# Review of a minibinder design against a phenylacetic acid degradation-related protein

The target was a phenylacetic acid degradation-related protein from Actinomycetes, possibly a single domain of it.

Target sequence: MSVSVEGTYQPYQPVICRRVSDFDWVADALDSGVPWVHSSGVVVDEVEATRAVCRLPDRPELHNHVGGPHAAMIFGLAETASGAVGLAAFGATAERAVPLVVTSTIHYRALARGPLTAEAVLARPAAEVLAELDAGTRPEFTVDVTVRDGQGKDCATVTVVWTLKPVRDRASAPQGD

Starting minibinder sequence: NMEAEFEEDGMDIKVKVTKEELDDGYIKYTAHVTAIYDGKTYKETATRIAPKNDPSARGKIIIAIYIAIHKIREIINN

Here is the predicted structure of the unmutated complex.
């Protein structure tokens, strides 16, 4: 048993997750479910139905050769923010579909310094993606991410394309799903 | 087994998580959620599967809890 104590969710939630939305569980799920999120120190500051904001701390061990955040850490921040949006919008489908990254594009727009924020926004309505899943297809959804420094300067823009891959029933061998 | 109680969206929620070992070194976690809303009781479950000793199992358990709560919200709102 990896979880064995009463109140595991409640102590976490009253201090961290009770603040503002139905989506407060997303931060905990990412920190507990993605070791890279935990080890990098990326935190979820805001989560809404189609939007999330994450923050990358300014730590020397995350720096590149000129004292700014390493390019891989900038991408990791953006991808994590896109995952937060995916959980908020589609986490309820986890019993019947697996979210997977298909492709990503990043453009580094400016030299980045200090702590960074990533604002991720779902590019099309979640209801359209869900309708496609319900129709038996393997839908894709795009999350658009803007990475900014502490002065609000755009440092990178990222698109992350995800898919929801339907999970097949273990008791059957479905054709063409 | 994990247990928790909290309030969310006017619901008084109790959660119990159980586990069952499966073949091939996997564990099935089941979230059992009971919610009391407007004097009525709602119960739902959801499952997630993870390998034994998966360091990210807690995140999957949290998702299972959310799914079960979401099922209850759908019932209340319809």
């Amino acid at each position: 048993m990896s979880v064995s104590v009463e109140g595991t969710y409640q102590p976490y939630q009253p201090v961290i997750c009770r603040r503002v939305s139905d989506f407060d569980w997303v931060a905990d799920a990412l920190d507990s479910g993605v070791p890279w999120v935990h080890s990098s120190g990326v935190v979820v500051d805001e989560v809404e139905a189609t939007r999330a904001v994450c923050r990358l701390p300014d730590r020397p061990e995350l720096h590149n050769h000129v004292g700014g955040p390493h390019a891989a850490m900038i991408f990791g921040l953006a991808e994590t923010a896109s995952g937060a949006v995916g959980l908020a919008a589609f986490g309820a489908t986890a019993e019947r579909a697996v979210p997977l990254v298909v492709t990503s594009t990043i453009h580094y727009r400016a030299l980045a310094r200090g702590p960074l924020t990533a604002e991720a926004v779902l590019a099309r309505p979640a209801a359209e993606v869900l309708a496609e899943l319900d129709a038996g297809t393997r839908p894709e959804f795009t999350v658009d991410v803007t990475v900014r420094d502490g002065q609000g300067k755009d440092c990178a823009t990222v698109t992350v394309v995800w898919t929801l891959k339907p999970v097949r029933d273990r008791a059957s061998a479905p054709q063409g799903d | 087994n994990m247990e928790a109680e909290f309030e969310e969206d006017g619901m008084d929620i109790k959660v119990k998580v159980t586990k069952e070992e499966l073949d091939d070194g996997y564990i099935k976690y089941t979230a059992h959620v009971t919610a009391i809303y407007d004097g009525k009781t709602y119960k739902e479950t959801a499952t997630r599967i993870a390998p034994k000793n998966d360091p990210s199992a807690r995140g999957k358990i949290i998702i299972a809890i959310y799914i079960a709560i979401h099922k209850i919200r759908e019932i209340i709102n319809n």

Every structure here is a computed model of binder and target together, and every binding outcome is a prediction drawn from those models, not a measurement.

Trial 1. With E8I, in the binder's first strand, the variant outperformed the starting design in silico. Glu8 had placed its negative charge near the target's Asp22. Ile8 only grazed target Ser21 and Asp22, and the binder settled into a somewhat altered position. Since the new side chain made so little contact, the gain may have come mainly from relieving charge repulsion. This variant became the running best.

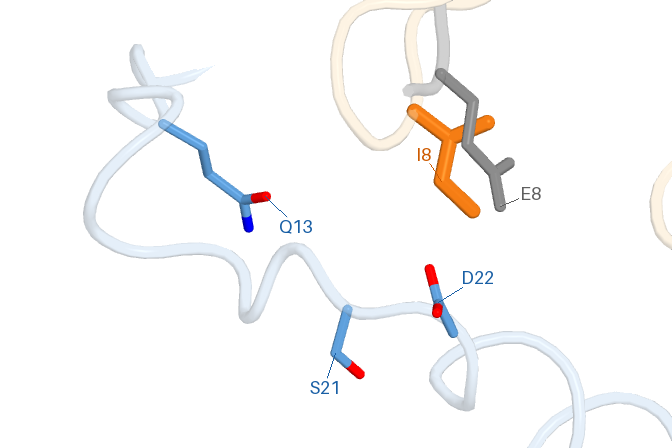
E8I beside target Gln13, Ser21 and Asp22, with the old side chain in gray, the new one in orange and the target's residues in blue. These views use one predicted model apiece and draw its polar contacts as dashes; a bond that most other predictions lack is treated as absent in the text.

Trial 2. D9S, in the loop just after that strand, underperformed the running best in silico. Asp9 had also been close to the like-charged target Asp22, whereas Ser9 had no lasting contact with the target, and the binder docked differently. The contacts do not explain why removing this repulsion hurt. Aspartate often stabilizes tight turns, so it may have been shaping the binder's own loop. Asp9 was retained.

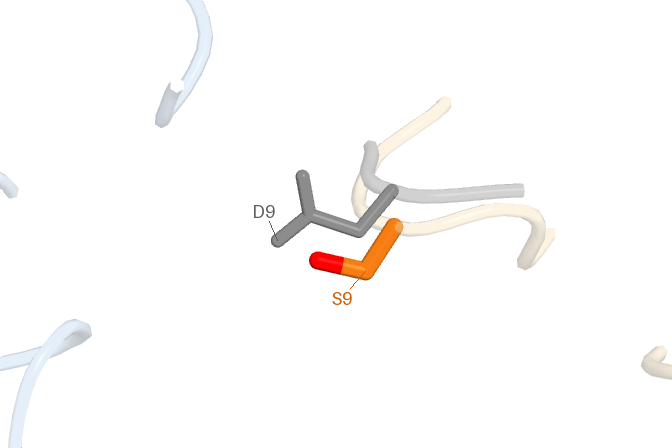
D9S, with the old binder laid onto the new pose and no target residue near enough to draw.

Trial 3. The helix change Y66L underperformed in silico by a wide margin and was dropped. The binder's Tyr66 had rested against target Trp25, Gly91 and Ala92. With leucine there, the binder could not be placed reliably on the target, so no new contacts could be read. Leucine is hydrophobic but branched, and it may have been a poor substitute for a flat ring lying against a tryptophan and two small residues.

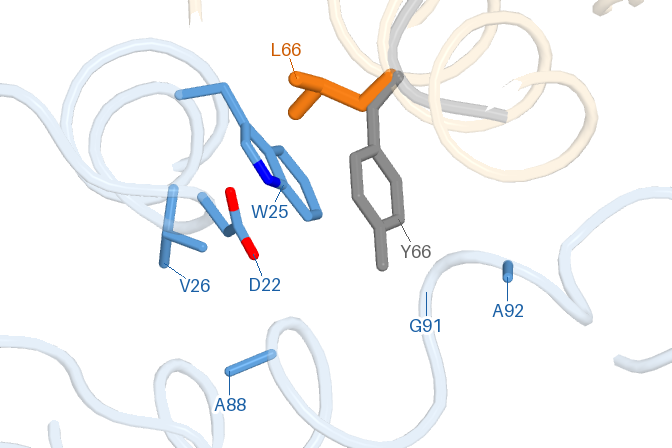
Y66L, with the variant laid onto the earlier design's pose, among target Asp22, Trp25, Val26, Ala88, Gly91 and Ala92.

Trial 4. Making I49F in the binder's fourth strand gave a design that outperformed the running best in silico. Ile49 had made no consistent contact with the target, while Phe49 lay against target Arg170. An aromatic ring can cover an arginine's aliphatic stem or stack with its charged guanidinium group, and either could account for the gain. The running best now carried E8I and I49F.

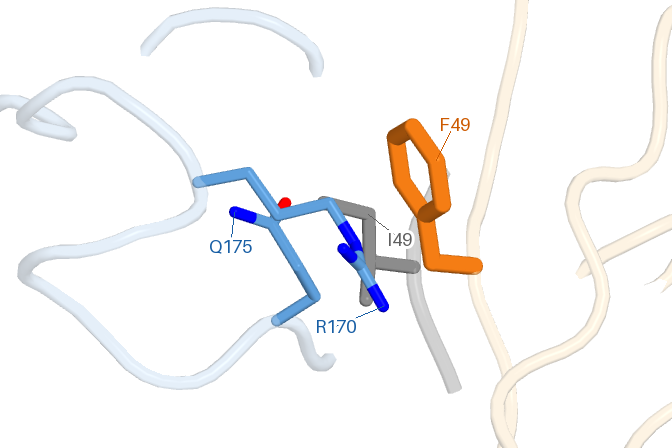
I49F next to target Arg170 and Gln175.

Trial 5. E3V and A4E in the first strand, combined with F49M, performed about level with the running best in silico. Binder position 3 stayed clear of the target, and Glu4 gave up the faint contact that Ala4 had made with target Val3. Met49 brushed target Ser172 instead of lying on Arg170. The binder shifted, and its Asp24 lost a salt bridge to that same arginine. These losses carried no evident net cost, which the contacts do not explain, although the combined changes could have offset one another. None was kept.

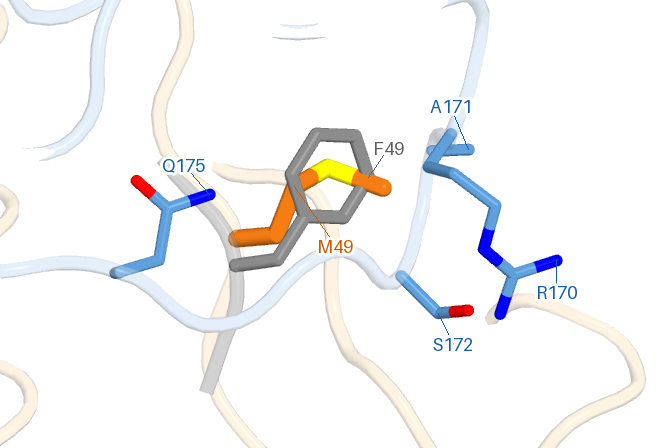
F49M with target Arg170, Ala171, Ser172 and Gln175.

Trial 6. Together, L22I in the second strand and S56K and G59K in the helix underperformed heavily in silico. In the running best, binder Leu22 had leaned on target Arg170, Ser56 had sat against target Gly33, and the backbone of Gly59 had hydrogen-bonded to target Ser32. The variant yielded no trustworthy docking arrangement. Long lysines may have crowded a place where small residues let the helix approach closely, but the result cannot be pinned on any one change. The set was discarded.

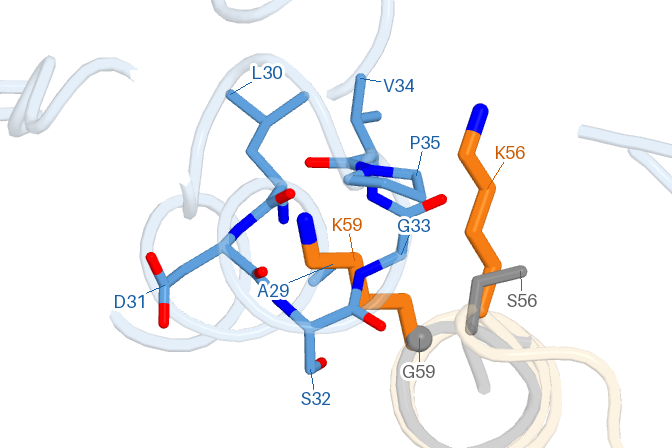
S56K and G59K, with the variant laid onto the earlier design's pose, beside target residues Ala29 through Pro35.

Trial 7. I62P, in the helix, underperformed in silico and was not adopted. The binder's Ile62 had nestled against target Trp25, Asp28 and Ala29, and Pro62 kept Asp28 and Ala29 but lost the tryptophan. As the binder moved, its Ile63 traded target Leu87 for Ala29, and its Arg58 lost a salt bridge to target Asp28. Binder Pro55 gained contact with target Pro35, and binder Gly59 formed a backbone-to-backbone hydrogen bond with target Ser32, but these did not make up the difference. Proline is shorter than isoleucine and lacks the amide hydrogen a helix relies on, so it probably disturbed both the packing and the helix itself.

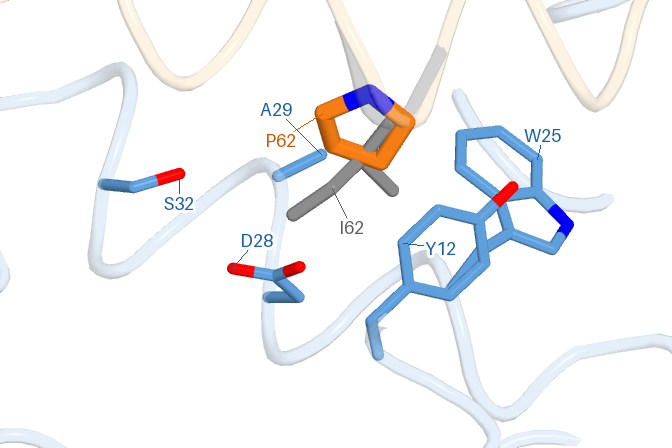
I62P among target Tyr12, Trp25, Asp28, Ala29 and Ser32.

Trial 8. The first-strand change E3L neither outperformed nor underperformed the running best in silico. Binder Glu3 had no stable contact with the target, and Leu3 made only glancing contact with target Tyr12 as the binder shifted. A hydrophobic side chain at this fringe position probably buried too little surface to matter. Glu3 stayed.

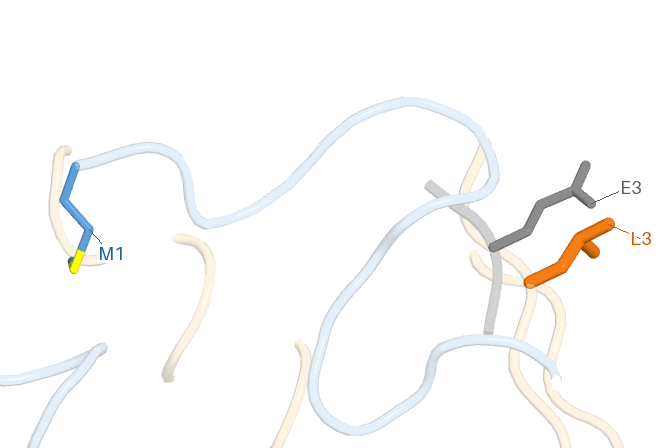
E3L shown with target Met1.

Trial 9. A variant with K60R, I62Y and H70F, all in the helix, underperformed severely in silico. Previously, binder Lys60 had touched target Asp177, Ile62 had fitted against target Trp25, Asp28 and Ala29, and His70 had rested on target Ala92. After the changes, the model offered no dependable placement of the binder. Tyrosine may have been too bulky for the space Ile62 occupied, though the other two changes could also have been responsible. All three were set aside.

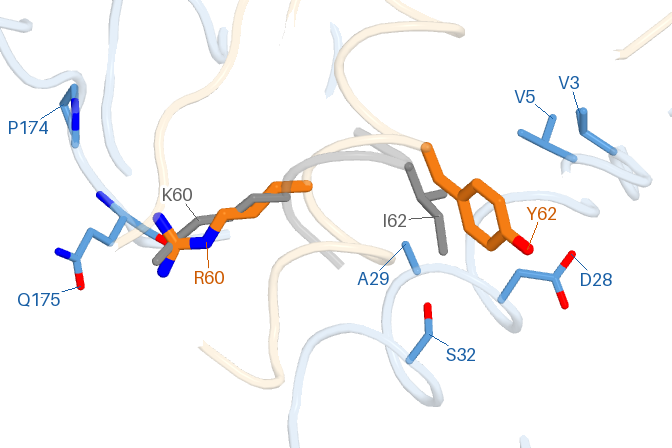
I62Y and K60R with target Val3, Val5, Asp28, Ala29, Ser32, Pro174 and Gln175.

Trial 10. I8V, in the first strand, roughly matched the running best in silico. Where binder Ile8 had skimmed target Ser21, Val8 settled against target Val20. The two uncharged, branched side chains served about equally well, which fitted the idea that the gain in trial 1 came from removing a negative charge more than from a precise fit. Ile8 remained in the running best.

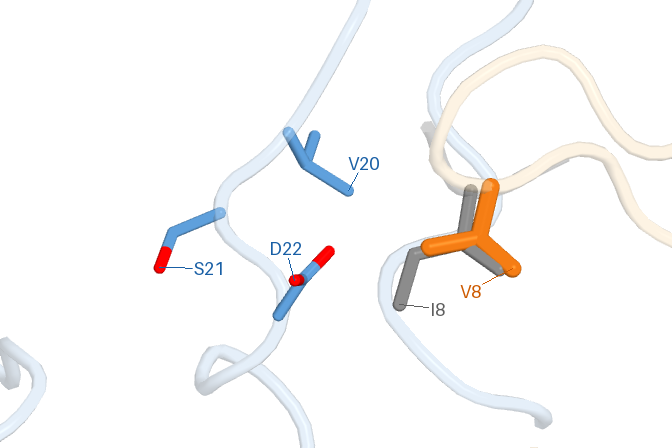
I8V near target Val20, Ser21 and Asp22.

Trial 11. Combining F6D and I8D in the first strand with F49I gave a variant that greatly underperformed in silico. Binder Phe6 had lain against target Glu6 and Ile8 had grazed target Ser21, but neither aspartate held any contact with the target. Ile49 still reached target Arg170 in the shifted complex, while binder Arg58 lost its salt bridge to target Asp28. The new negative charges may have been repelled by target Glu6 and Asp22. The variant also undid the helpful I49F change, so no single cause could be isolated. It was not carried forward.

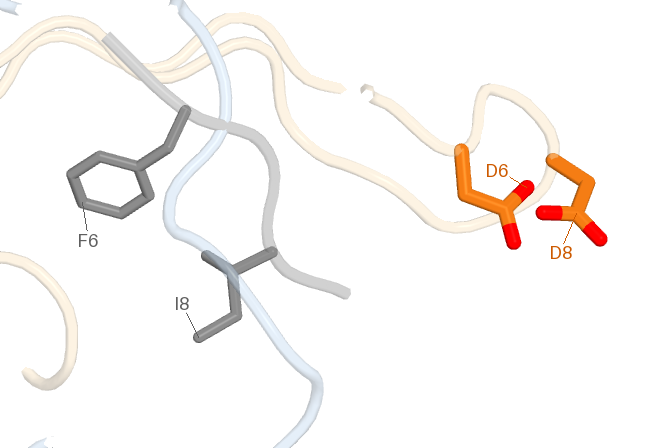
F6D and I8D, with the old binder laid onto the new pose and no target residue within drawing range.

Trial 12. On its own, F49D in the fourth strand underperformed the running best in silico. Binder Phe49 had covered part of target Arg170. Aspartate might have been expected to pair with that arginine, but Asp49 formed no persistent contact with the target, and the binder shifted. A short, charged side chain apparently could not replace the broad nonpolar surface of the ring. Phe49 was kept.

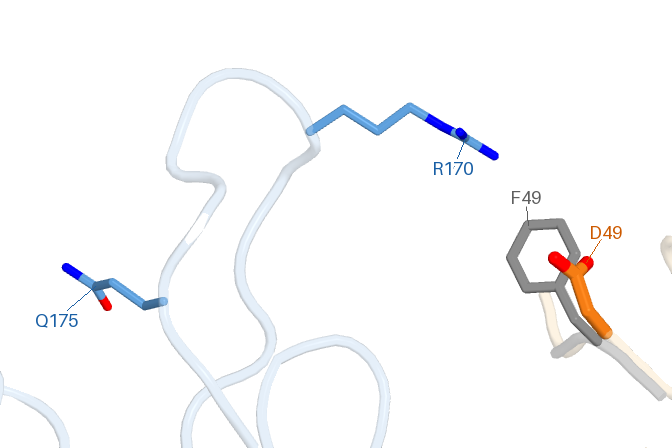
F49D beside target Arg170 and Gln175.

Trial 13. Three first-strand changes, E5Q, F6Y and E7T, left performance in silico essentially unchanged. Binder position 5 stayed away from the target before and after. Tyr6 lay against target Met1 where Phe6 had met target Glu6, and Thr7 lost the light touch that Glu7 had on that glutamate. The binder moved somewhat, and the exchange of contacts at no apparent cost suggested a loose association with the target's N-terminal segment. The running best stood.

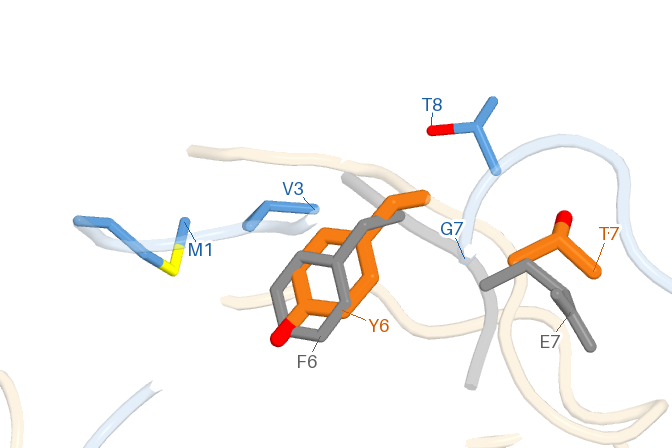
F6Y and E7T, with the old binder laid onto the new pose, alongside target Met1, Val3, Gly7 and Thr8.

Trial 14. K19E in the second strand, with Y66H and I67V in the helix, outperformed the running best in silico. Binder position 19 had no regular contact with the target as either residue. His66 gave up tyrosine's contacts with target Gly91 and Ala92, but stayed against target Trp25 and added a hydrogen bond to it. Val67 kept isoleucine's contacts with target Ala92 and Glu95 while losing Ala94, and the binder shifted. Unlike the leucine of trial 3, histidine preserved a flat ring and offered a polar partner for the tryptophan. That is a plausible source of the gain, but no change was tested alone. All three entered the running best.

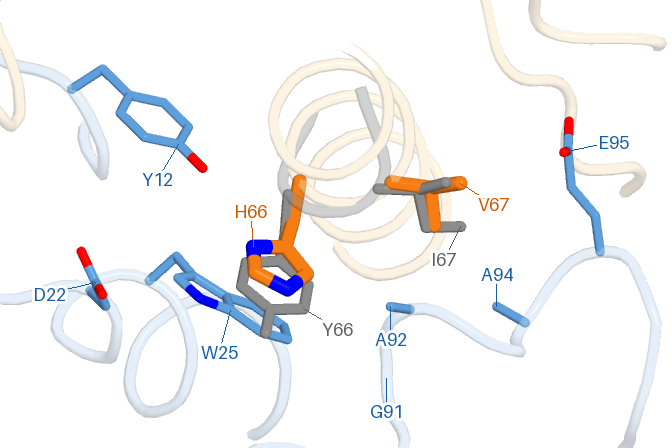
Y66H and I67V among target Tyr12, Asp22, Trp25, Gly91, Ala92, Ala94 and Glu95.

Trial 15. With R73K, late in the helix, the design performed on a par with the running best in silico. Binder Arg73 had formed a salt bridge with target Asp22, and Lys73 did the same. Either long, positively charged side chain seemed able to serve this acidic site. Arg73 was left in place.

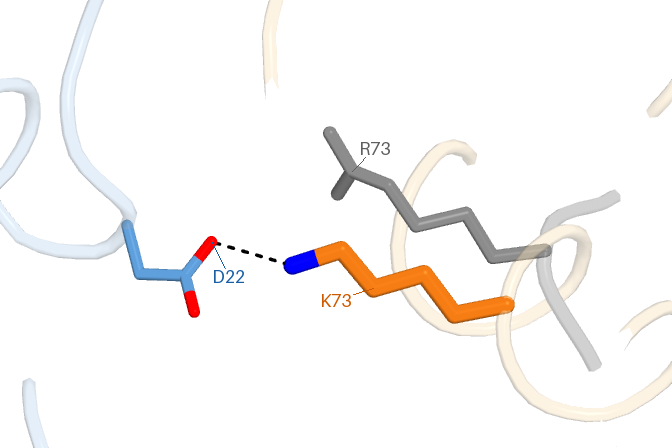
R73K with target Asp22.

Trial 16. D54S, in the loop leading into the helix, made no appreciable difference in silico. Neither Asp54 nor Ser54 engaged the target consistently. Nearby, binder Pro55 came to rest on target Pro35, and binder Ser56 gained a hydrogen bond to the backbone of target Gly33. These additions at the edge of the interface brought no predicted benefit, and the change was not kept.

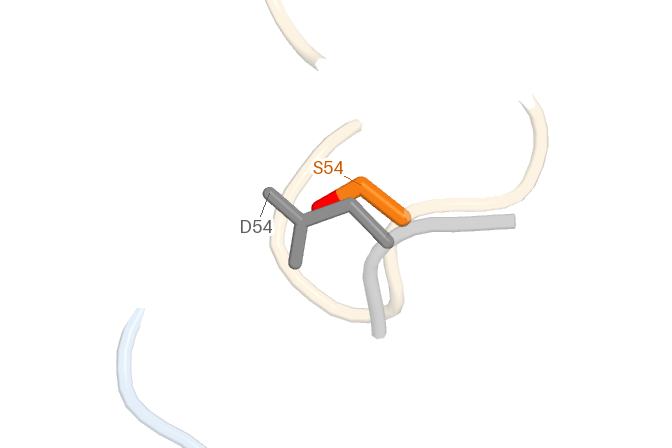
D54S, with no target residue close enough to be drawn.

Trial 17. The fourth-strand change A46G came out about even with the running best in silico. Alanine and glycine each made only marginal contact with target Glu95. Binder Thr47 gained a hydrogen bond to that glutamate, and the backbone of binder Gly59 gained one to target Ser32. Glycine's flexibility tends to destabilize a strand, which might have offset those bonds, but the contacts alone do not explain the tie. Ala46 was retained.

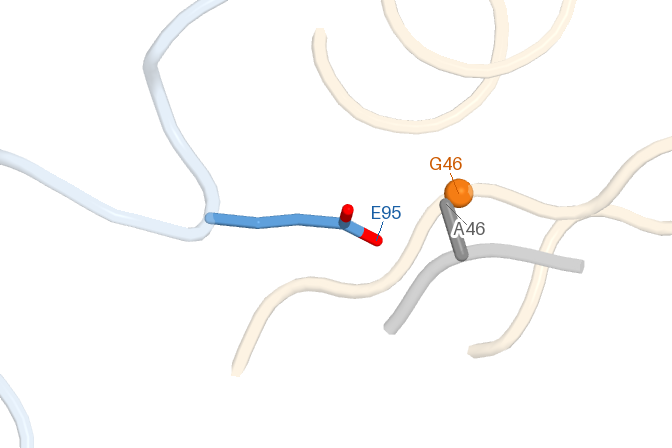
A46G next to target Glu95.

The best design overall came from trial 14 and carried E8I, K19E, I49F, Y66H and I67V. It outperformed the starting design by a large margin in silico, and its interface was predicted with confidence.

Final sequence: NMEAEFEIDGMDIKVKVTEEELDDGYIKYTAHVTAIYDGKTYKETATRFAPKNDPSARGKIIIAIHVAIHKIREIINN

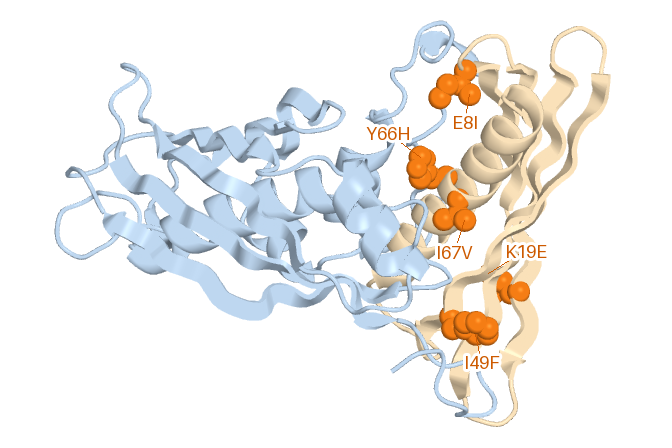
The whole final complex, with the target in pale blue, the binder in pale orange and the side chains that differ from the start as orange spheres.

The predictions favored a binder whose helix fitted closely against the target around Trp25 and Ala92. Binder Ile62 supplied a branched hydrophobic side chain for target Trp25, Asp28 and Ala29, and Ile63 did the same for target Leu87. Position 66 did best with a ring against Trp25, either tyrosine or, in the best design, a hydrogen-bonding histidine. Binder Val67 and His70 covered target Ala92, while the small Ser56 and Gly59 lay near target Gly33 and Ser32.

Around this core, the favored design paired opposite charges: binder Arg58 with target Asp28, binder Lys71 with target Glu95, binder Arg73 (or lysine) with target Asp22, and binder Asp24 with target Arg170. In the binder's fourth strand, Thr47 and Arg48 made backbone-mediated hydrogen bonds to target Glu95 and Ala94, respectively, and phenylalanine at 49 suited target Arg170. Binder position 8, near target Val20 and Asp22, favored uncharged isoleucine or valine.

The predictions argued against an acidic residue at binder position 8, aspartate at 49, proline at 62 and leucine at 66. They also favored keeping Asp9 over serine, despite the like charge nearby. Lysines at 56 and 59, aspartate at 6, and the K60R, I62Y and H70F set fared poorly only in combinations, so each remained suspect but individually untested.